# Redesigning an antibody Fv against an EthD domain-containing protein

The target is an EthD domain-containing protein from Sphingobium.

Target sequence: MFKLIGLLKKRGDVDFEYFKDYYENKHAPYASEVLPVGRDYRRNYVKRLRVNGVEVDDAFEYDVVTEMWFDDEAGYEKFAAAMANDEIRRNIISDEEKFLDRSKSVIMIVEECGSK

Starting Fv, numbered sequentially along each chain: VH: DVQLQESGPSLVKPSQTLSLTCSVTGDSVARGVWSWIRKFPGNRLEYMGFVHSEDLIFYNPSLKSRISITRDTSKNQYYLDLNSVTTEDTATYYCANGRRGYWGQGTLVTVSA VL: DIVLTQSPATLSVTPGNSVSLSCRASQSVNAMLHWYQQKSHESPRLLIKYTDERLSGIPSRFSGSGSGTDFTLSINSVETEDFGMYFCQQSFSLPATFGGGTKLEIK

This is the structural model for those sequences.
Amino acid sequence: MFKLIGLLKKRGDVDFEYFKDYYENKHAPYASEVLPVGRDYRRNYVKRLRVNGVEVDDAFEYDVVTEMWFDDEAGYEKFAAAMANDEIRRNIISDEEKFLDRSKSVIMIVEECGSK
Amino acid sequence: DVQLQESGPSLVKPSQTLSLTCSVTGDSVARGVWSWIRKFPGNRLEYMGFVHSEDLIFYNPSLKSRISITRDTSKNQYYLDLNSVTTEDTATYYCANGRRGYWGQGTLVTVSA
Amino acid sequence: DIVLTQSPATLSVTPGNSVSLSCRASQSVNAMLHWYQQKSHESPRLLIKYTDERLSGIPSRFSGSGSGTDFTLSINSVETEDFGMYFCQQSFSLPATFGGGTKLEIK
């Protein structure tokens, strides 16, 4: 399994309900139709953080943890190649700018280790 | 499961506007990408355009001055308007959701005097 | 627009035999090439996306390969329900374009 993890921040001038609605109902369906997003594409919205039994609102600076699951690195390379296409990338970025703060968002490639 | 169904006139006169409706069940037209594709006699397929949001709409440049794709979320429908048709617009018209590869069954529209 | 040329235009095959259908693009479409099946009086059905990713419910006898400009749909041990039209489609550049089709018919 080859995974891409996105730590994404909402725009400061929209509320969380608008952010989640746009991502789930507009952006994620669009991305799924125009990009090879892998076998699974998940958005994990941060509901609460707990530190030593206490909830903290400001401890985590991102609003959603996005995952794309690829069977192998070749699957990810298809995604990367699609995002390298200027026309596709411009359209994706334009749509992201409706709800994301791209300057505060981070994309990671991870090594996944699981328990047996 | 998502189902798409085209409806509209089967005959349109030259210079008129061709107007078609796609009725959608199993998903909301407010979500995703909704397309129109047509198939000419002789099996040539043409991608006409899609609607995603107010700022992300695509029309094929071969049609862009004549085509409009709109939607009505309260009726869960989206529409094709093609202005100033000629006999060369005779085709089977499909609505499609590109996200899942689902297509309507298609409707033949003939343009003749 | 990117032109997709499919060959052959018609392919006659006895059920049980294997076939390969070709799609050649006028310029690279990377891996963004998809395959549809259309049987008589039916709408197109997406078989394979992004060169080689078979959709759920599509029989394993269908497979795709290729890259860049040259793509192949392979059908191993053709069955009677496989006869019909096959189209390739690219999504690399707008407008999306389709090939002219290959008709798969019984020999």

All structures and outcomes here come from computation, and none is measured.

## Round 1

What does VH R31T with VL D52E/F92L do to the starting design?

Result: The combination is predicted to diminish binding greatly, so the start remains the reference, the best design so far. There, VH Arg31 grazes target Asn25, VL Asp52 forms a salt bridge with target Lys78, and VL Phe92 rests against target Asn85. The variant cannot be placed reliably, so contacts cannot explain the loss.

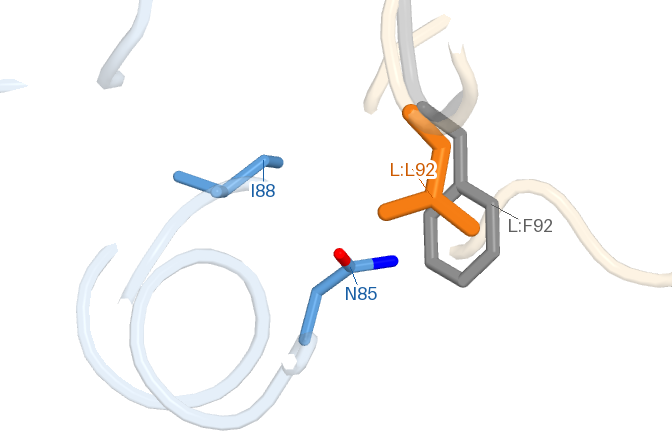
VL F92L is overlaid on the earlier pose near target Asn85 and Ile88, with the old side chain gray, the new one orange and target residues blue. Here and below, any dashes link polar atoms that lie close in one sampled model; some don't hold up in repeat predictions, and the text doesn't count them.

## Round 2

How does VH H52Y, in CDR-H2, affect the interface?

Result: The modelled interaction gets stronger, and this design becomes the reference. Like histidine, tyrosine lies against target Lys26 and Tyr30, but it adds hydrogen bonds to the Lys26 backbone and to target Asp95. Its hydroxyl probably reaches partners that the shorter histidine cannot, outweighing lost packing between VH Asp55 and target Lys98.

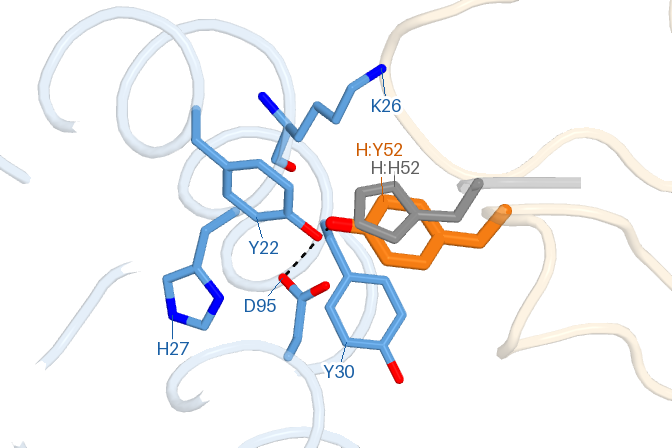
VH H52Y is shown among target Lys26, Tyr30 and Asp95.

## Round 3

What follows from VH G32D/Y52E with VL S91A?

Result: Predicted binding falls sharply, and the reference stays. Before the changes, VH Gly32 skims target Pro29 and Glu33, and VL Ser91 skims target Ile88. No dependable pose emerges afterward. Losing the VH Tyr52 ring and putting acids near target Glu33 and Asp95 are plausible causes, though inseparable here.

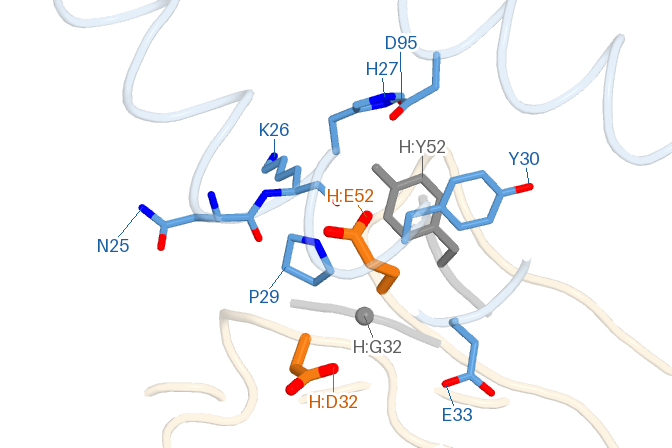
VH G32D/Y52E appears with target Pro29, Tyr30, Glu33 and Asp95.

## Round 4

How does the design fare with VH R31Y/Y52H?

Result: The modelled interaction gets much weaker, and the pair is dropped. In CDR-H1, VH Tyr31 keeps arginine's contact with target Asn25 but loses Pro29. VH His52 retains only the packing against target Tyr30, without tyrosine's hydrogen bonds. Round 2 suggests that this reversal accounts for some of the loss.

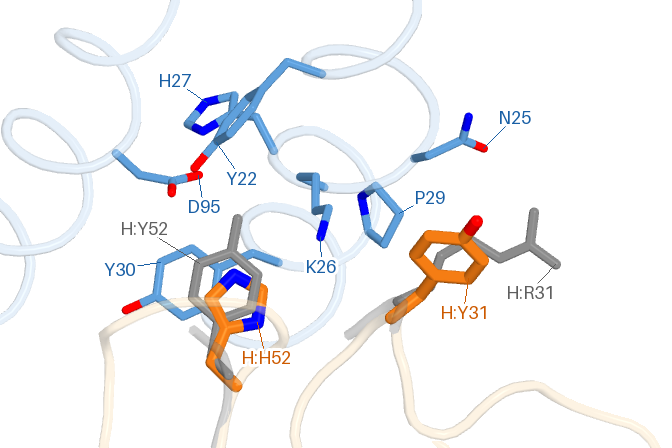
VH R31Y/Y52H is drawn beside target Asn25, Pro29, Tyr30 and Asp95.

## Round 5

What happens when VH Y52K puts a positive charge near target Asp95?

Result: The change is predicted to diminish binding severely, so VH Tyr52 stays. Lysine could in principle pair with the aspartate, but the variant has no trustworthy pose. A flexible chain is probably a poor substitute for a ring lying against target Lys26 and Tyr30.

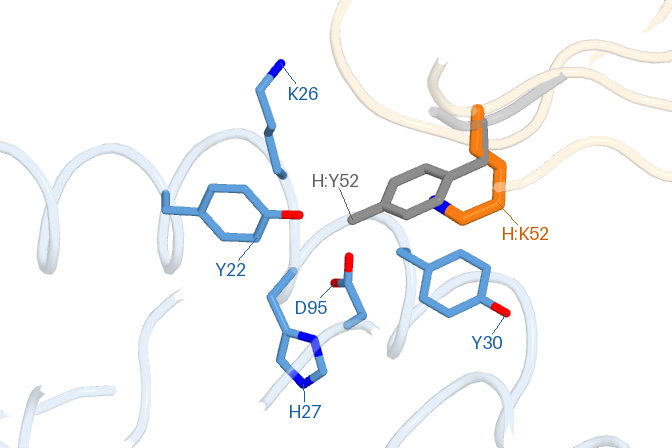
VH Y52K is superimposed on the earlier pose near target Lys26, Tyr30 and Asp95.

## Round 6

What about a larger ring, with VH Y52W?

Result: Modelled binding is far weaker, and the reference holds. Tryptophan meets target Tyr30 and Asp95 but makes neither of tyrosine's hydrogen bonds. VH Val33 also loses its backbone hydrogen bond to target Glu33, VH Asp55 its salt bridge to target Lys98, and VH Leu56 its contact with target Tyr30. The extra bulk may displace these neighbors.

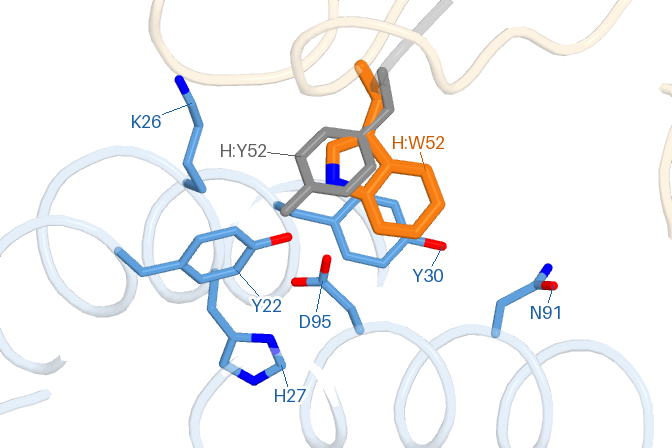
VH Y52W sits among target Lys26, Tyr30, Asn91 and Asp95.

## Round 7

What comes of combining VH S53D with VL Y50W?

Result: The pair is predicted to boost binding and enters the reference. VH Ser53 has no steady partner, whereas aspartate forms salt bridges with target Lys26 and Lys98, despite lying near target Asp95. In CDR-L2, VL Trp50 gives up tyrosine's hydrogen bond to the target Leu35 backbone but extends its packing from Leu35 and Pro36 to Val34. Charge pairing, broader hydrophobic cover or both could be responsible.

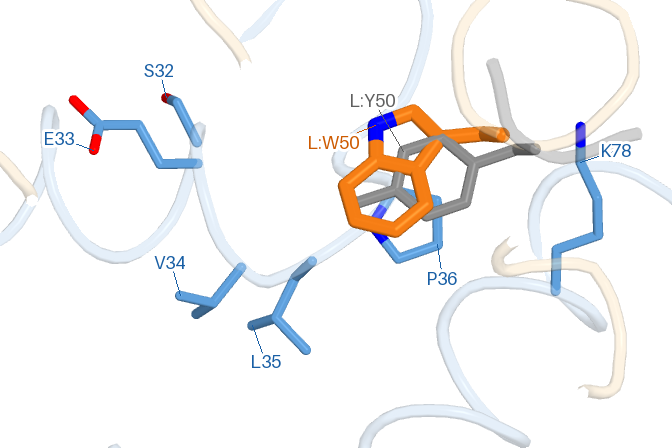
VL Y50W is shown with target Val34, Leu35, Pro36 and Lys78.

## Round 8

Where does VH Y52H/G98R lead?

Result: It leads to a much weaker modelled interaction and is set aside. In CDR-H3, VH Arg98 hydrogen bonds to the target Glu33 backbone, where glycine has no steady contact, but VH Arg100 loses its packing there. VH His52 stays against target Lys26 and Tyr30 without tyrosine's hydrogen bonds, which again is a likely cost.

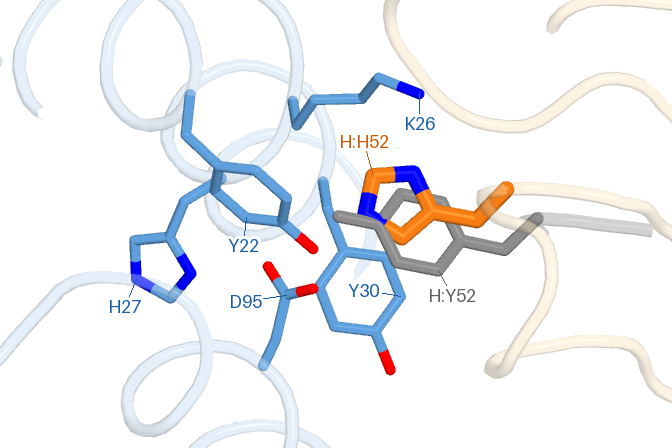
VH Y52H appears beside target Lys26, Tyr30 and Asp95.

## Round 9

What is the effect of VH A30K, in CDR-H1?

Result: Predicted binding is essentially unchanged, and the reference keeps alanine. Both side chains only brush target Asn25 and Lys26. The position seems peripheral enough to accept extra length and charge without profiting from either.

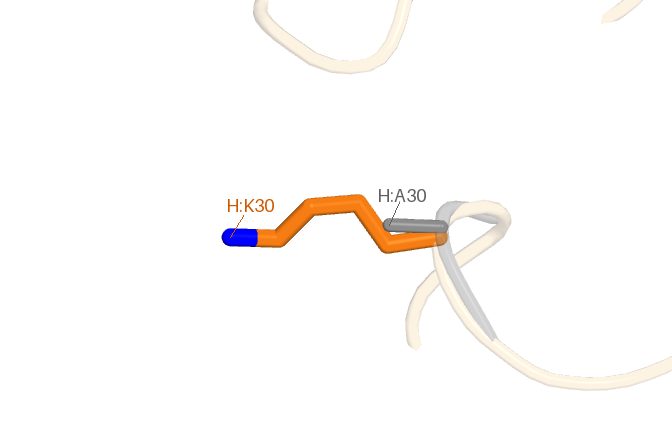
VH A30K is shown with no target residue close enough to draw.

## Round 10

How does VH Y52K/R99H compare with the reference?

Result: The modelled interaction gets weaker, and neither change is kept. VH Lys52 contacts target Tyr30 and forms a salt bridge with Asp95, but loses tyrosine's hold on Lys26. The bridge from VH Asp53 to that target lysine also disappears. VH His99 lies against target Glu33 as arginine does, so the contacts point toward CDR-H2 without proving it responsible.

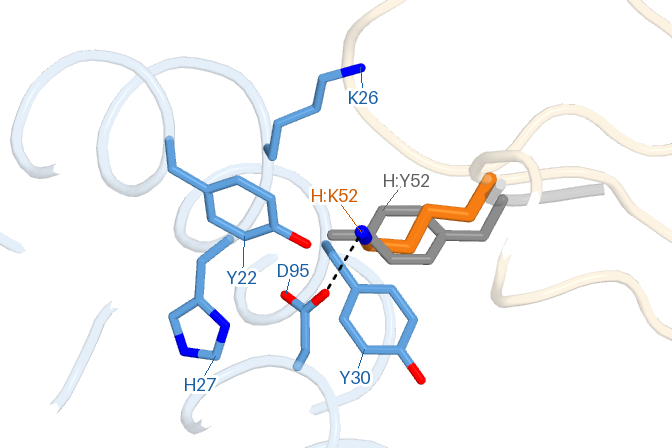
VH Y52K is drawn with target Lys26, Tyr30 and Asp95.

## Round 11

What does VH G32R/D55F do?

Result: A large drop in predicted binding leaves the reference in place. VH Arg32 makes fuller contact with target Pro29 than glycine does, while VH Phe55 replaces a salt bridge to target Lys98 with a glancing touch. The missing charge pair may be the cost, although arginine could contribute too.

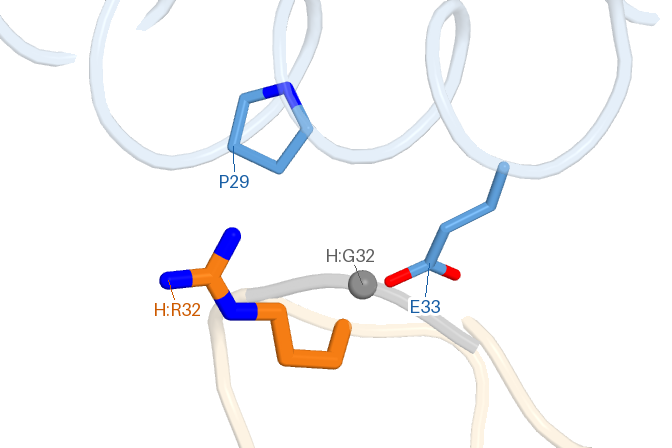
VH G32R appears next to target Pro29 and Glu33.

## Round 12

How does the interface respond to VH R99K, in CDR-H3?

Result: The modelled interaction holds about level, and arginine stays. Each residue rests against target Glu33 without forming a salt bridge, suggesting that this position contributes more through packing than charge.

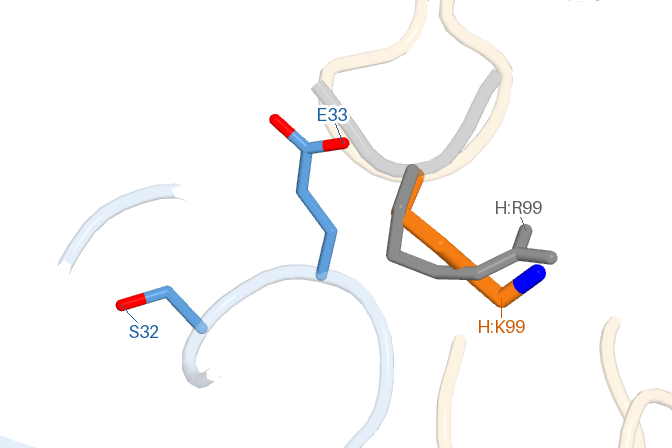
VH R99K is shown near target Ser32 and Glu33.

## Round 13

What happens with VH V33I/D55E/R99Q?

Result: Together these changes are predicted to boost binding, and all are carried forward. Their partners stay the same: VH Ile33 meets target Tyr30 and bonds through its backbone to Glu33, VH Glu55 pairs with target Lys98, and VH Gln99 lies against target Glu33. VH Asp53 loses its own bridge to target Lys98. The contacts do not explain the gain, and no single change can be credited.

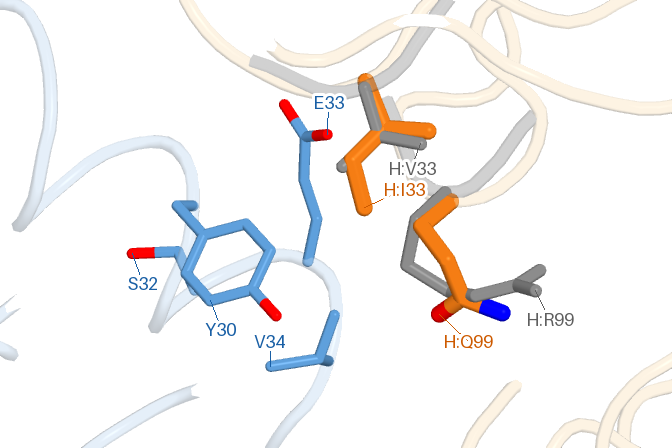
VH V33I/R99Q is drawn beside target Tyr30, Ser32, Glu33 and Val34.

## Round 14

What comes of exchanging an acid for a ring with VH D53F?

Result: The modelled interaction gets far weaker, so aspartate remains. Phenylalanine removes a like charge near target Asp95, but it gives up the salt bridge to target Lys26 and only grazes Tyr22 and Asp95. The bridge appears to be worth more than relief from the repulsion.

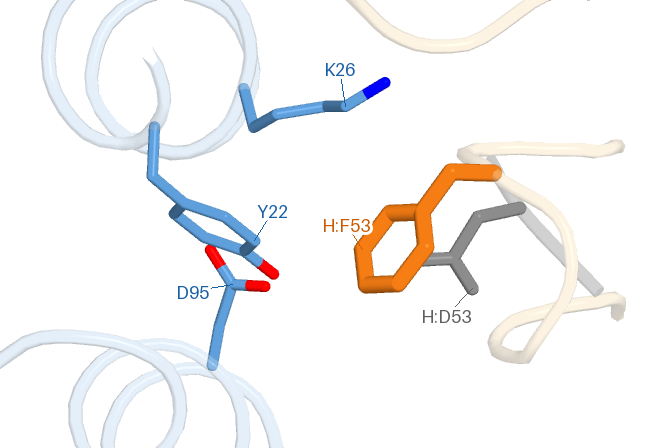
VH D53F sits near target Tyr22, Lys26 and Asp95.

## Round 15

How does VH G32Y fare alongside VL F92L?

Result: Predicted binding stays about the same, and the pair is not adopted. VH Tyr32 settles against target Pro29 and Glu33, which glycine only skims, but VH Asn97 and Arg100 lose their polar bonds to Glu33. VL Leu92 still contacts target Asn85, without the earlier backbone hydrogen bond. Gains and losses may cancel.

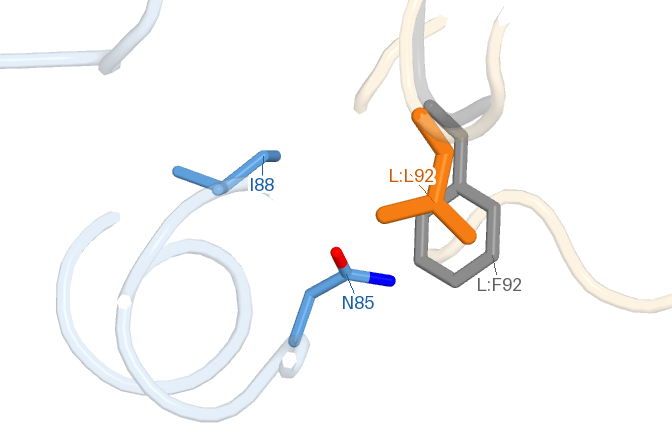
VL F92L appears with target Asn85 and Ile88.

## Round 16

What does VL N30F/M32K/W50Y do to the complex?

Result: The set is predicted to diminish binding greatly, and the reference stands. The Fv adopts a different pose, with VL position 30 moving from target Ala81 to Gly75 and Lys78. VL Lys32 trades methionine's contacts with target Ala82 and Ile88 for hydrogen bonds to the target backbone at Ser32 and Leu35, and VL Tyr50 has no steady partner. A charge may be unwelcome on methionine's hydrophobic patch, but that change is not tested alone.

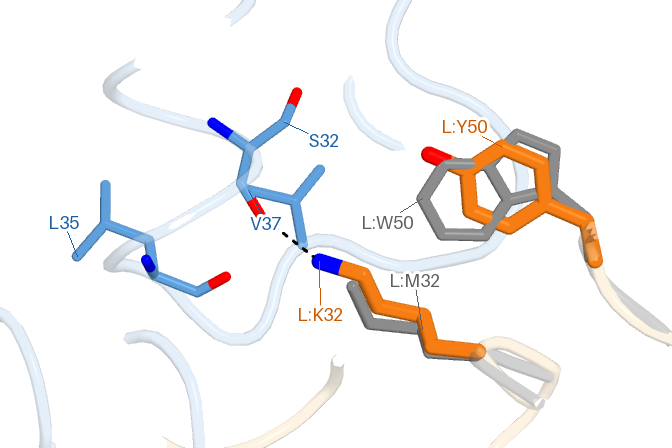
VL M32K/W50Y is shown near target Ser32, Leu35 and Val37, with the old binder overlaid on the new pose.

## Which design comes out on top?

The round 13 design is the best overall, with far stronger predicted binding than the start and a confidently modelled interface. It carries VH V33I/H52Y/S53D/D55E/R99Q and VL Y50W.

Final Fv: VH: DVQLQESGPSLVKPSQTLSLTCSVTGDSVARGIWSWIRKFPGNRLEYMGFVYDEELIFYNPSLKSRISITRDTSKNQYYLDLNSVTTEDTATYYCANGQRGYWGQGTLVTVSA VL: DIVLTQSPATLSVTPGNSVSLSCRASQSVNAMLHWYQQKSHESPRLLIKWTDERLSGIPSRFSGSGSGTDFTLSINSVETEDFGMYFCQQSFSLPATFGGGTKLEIK

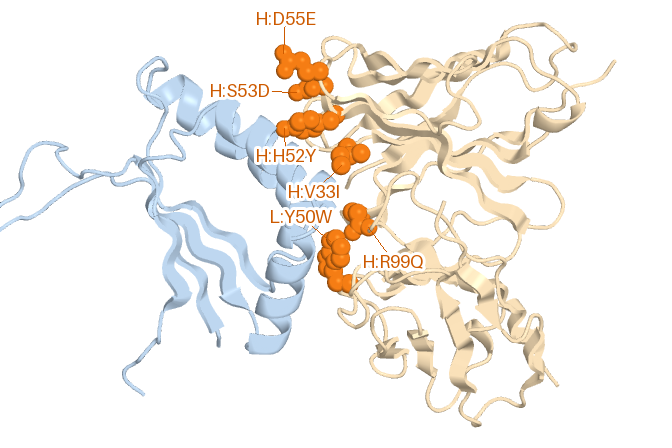
The final complex shows the target in pale blue, the binder in pale orange and the side chains that differ from the start as orange spheres.

## What does this target want from a binder?

The predictions most clearly favor tyrosine at VH 52, combining a ring against target Lys26 and Tyr30 with hydrogen bonds to the Lys26 backbone and Asp95. Beside it, they favor acids facing the target's lysines: VH Asp53 for Lys26 and, on less direct evidence, an acid at VH 55 for Lys98.

The favored design also covers nonpolar surfaces, with VH Ile33 on target Tyr30, VL Trp50 on target Val34, Leu35 and Pro36, and VL Met32 on target Ala82 and Ile88. VH Asn97 and Arg100 give target Glu33 polar partners, while VL Asp52 and Glu53 pair with target Lys78. None of these positions is tested alone. VH 30 and 99 appear more tolerant, each accepting lysine.

The predictions argue against histidine, lysine or tryptophan at VH 52, against trading the CDR-H2 acids for phenylalanine and, more tentatively, against a charge at VL 32.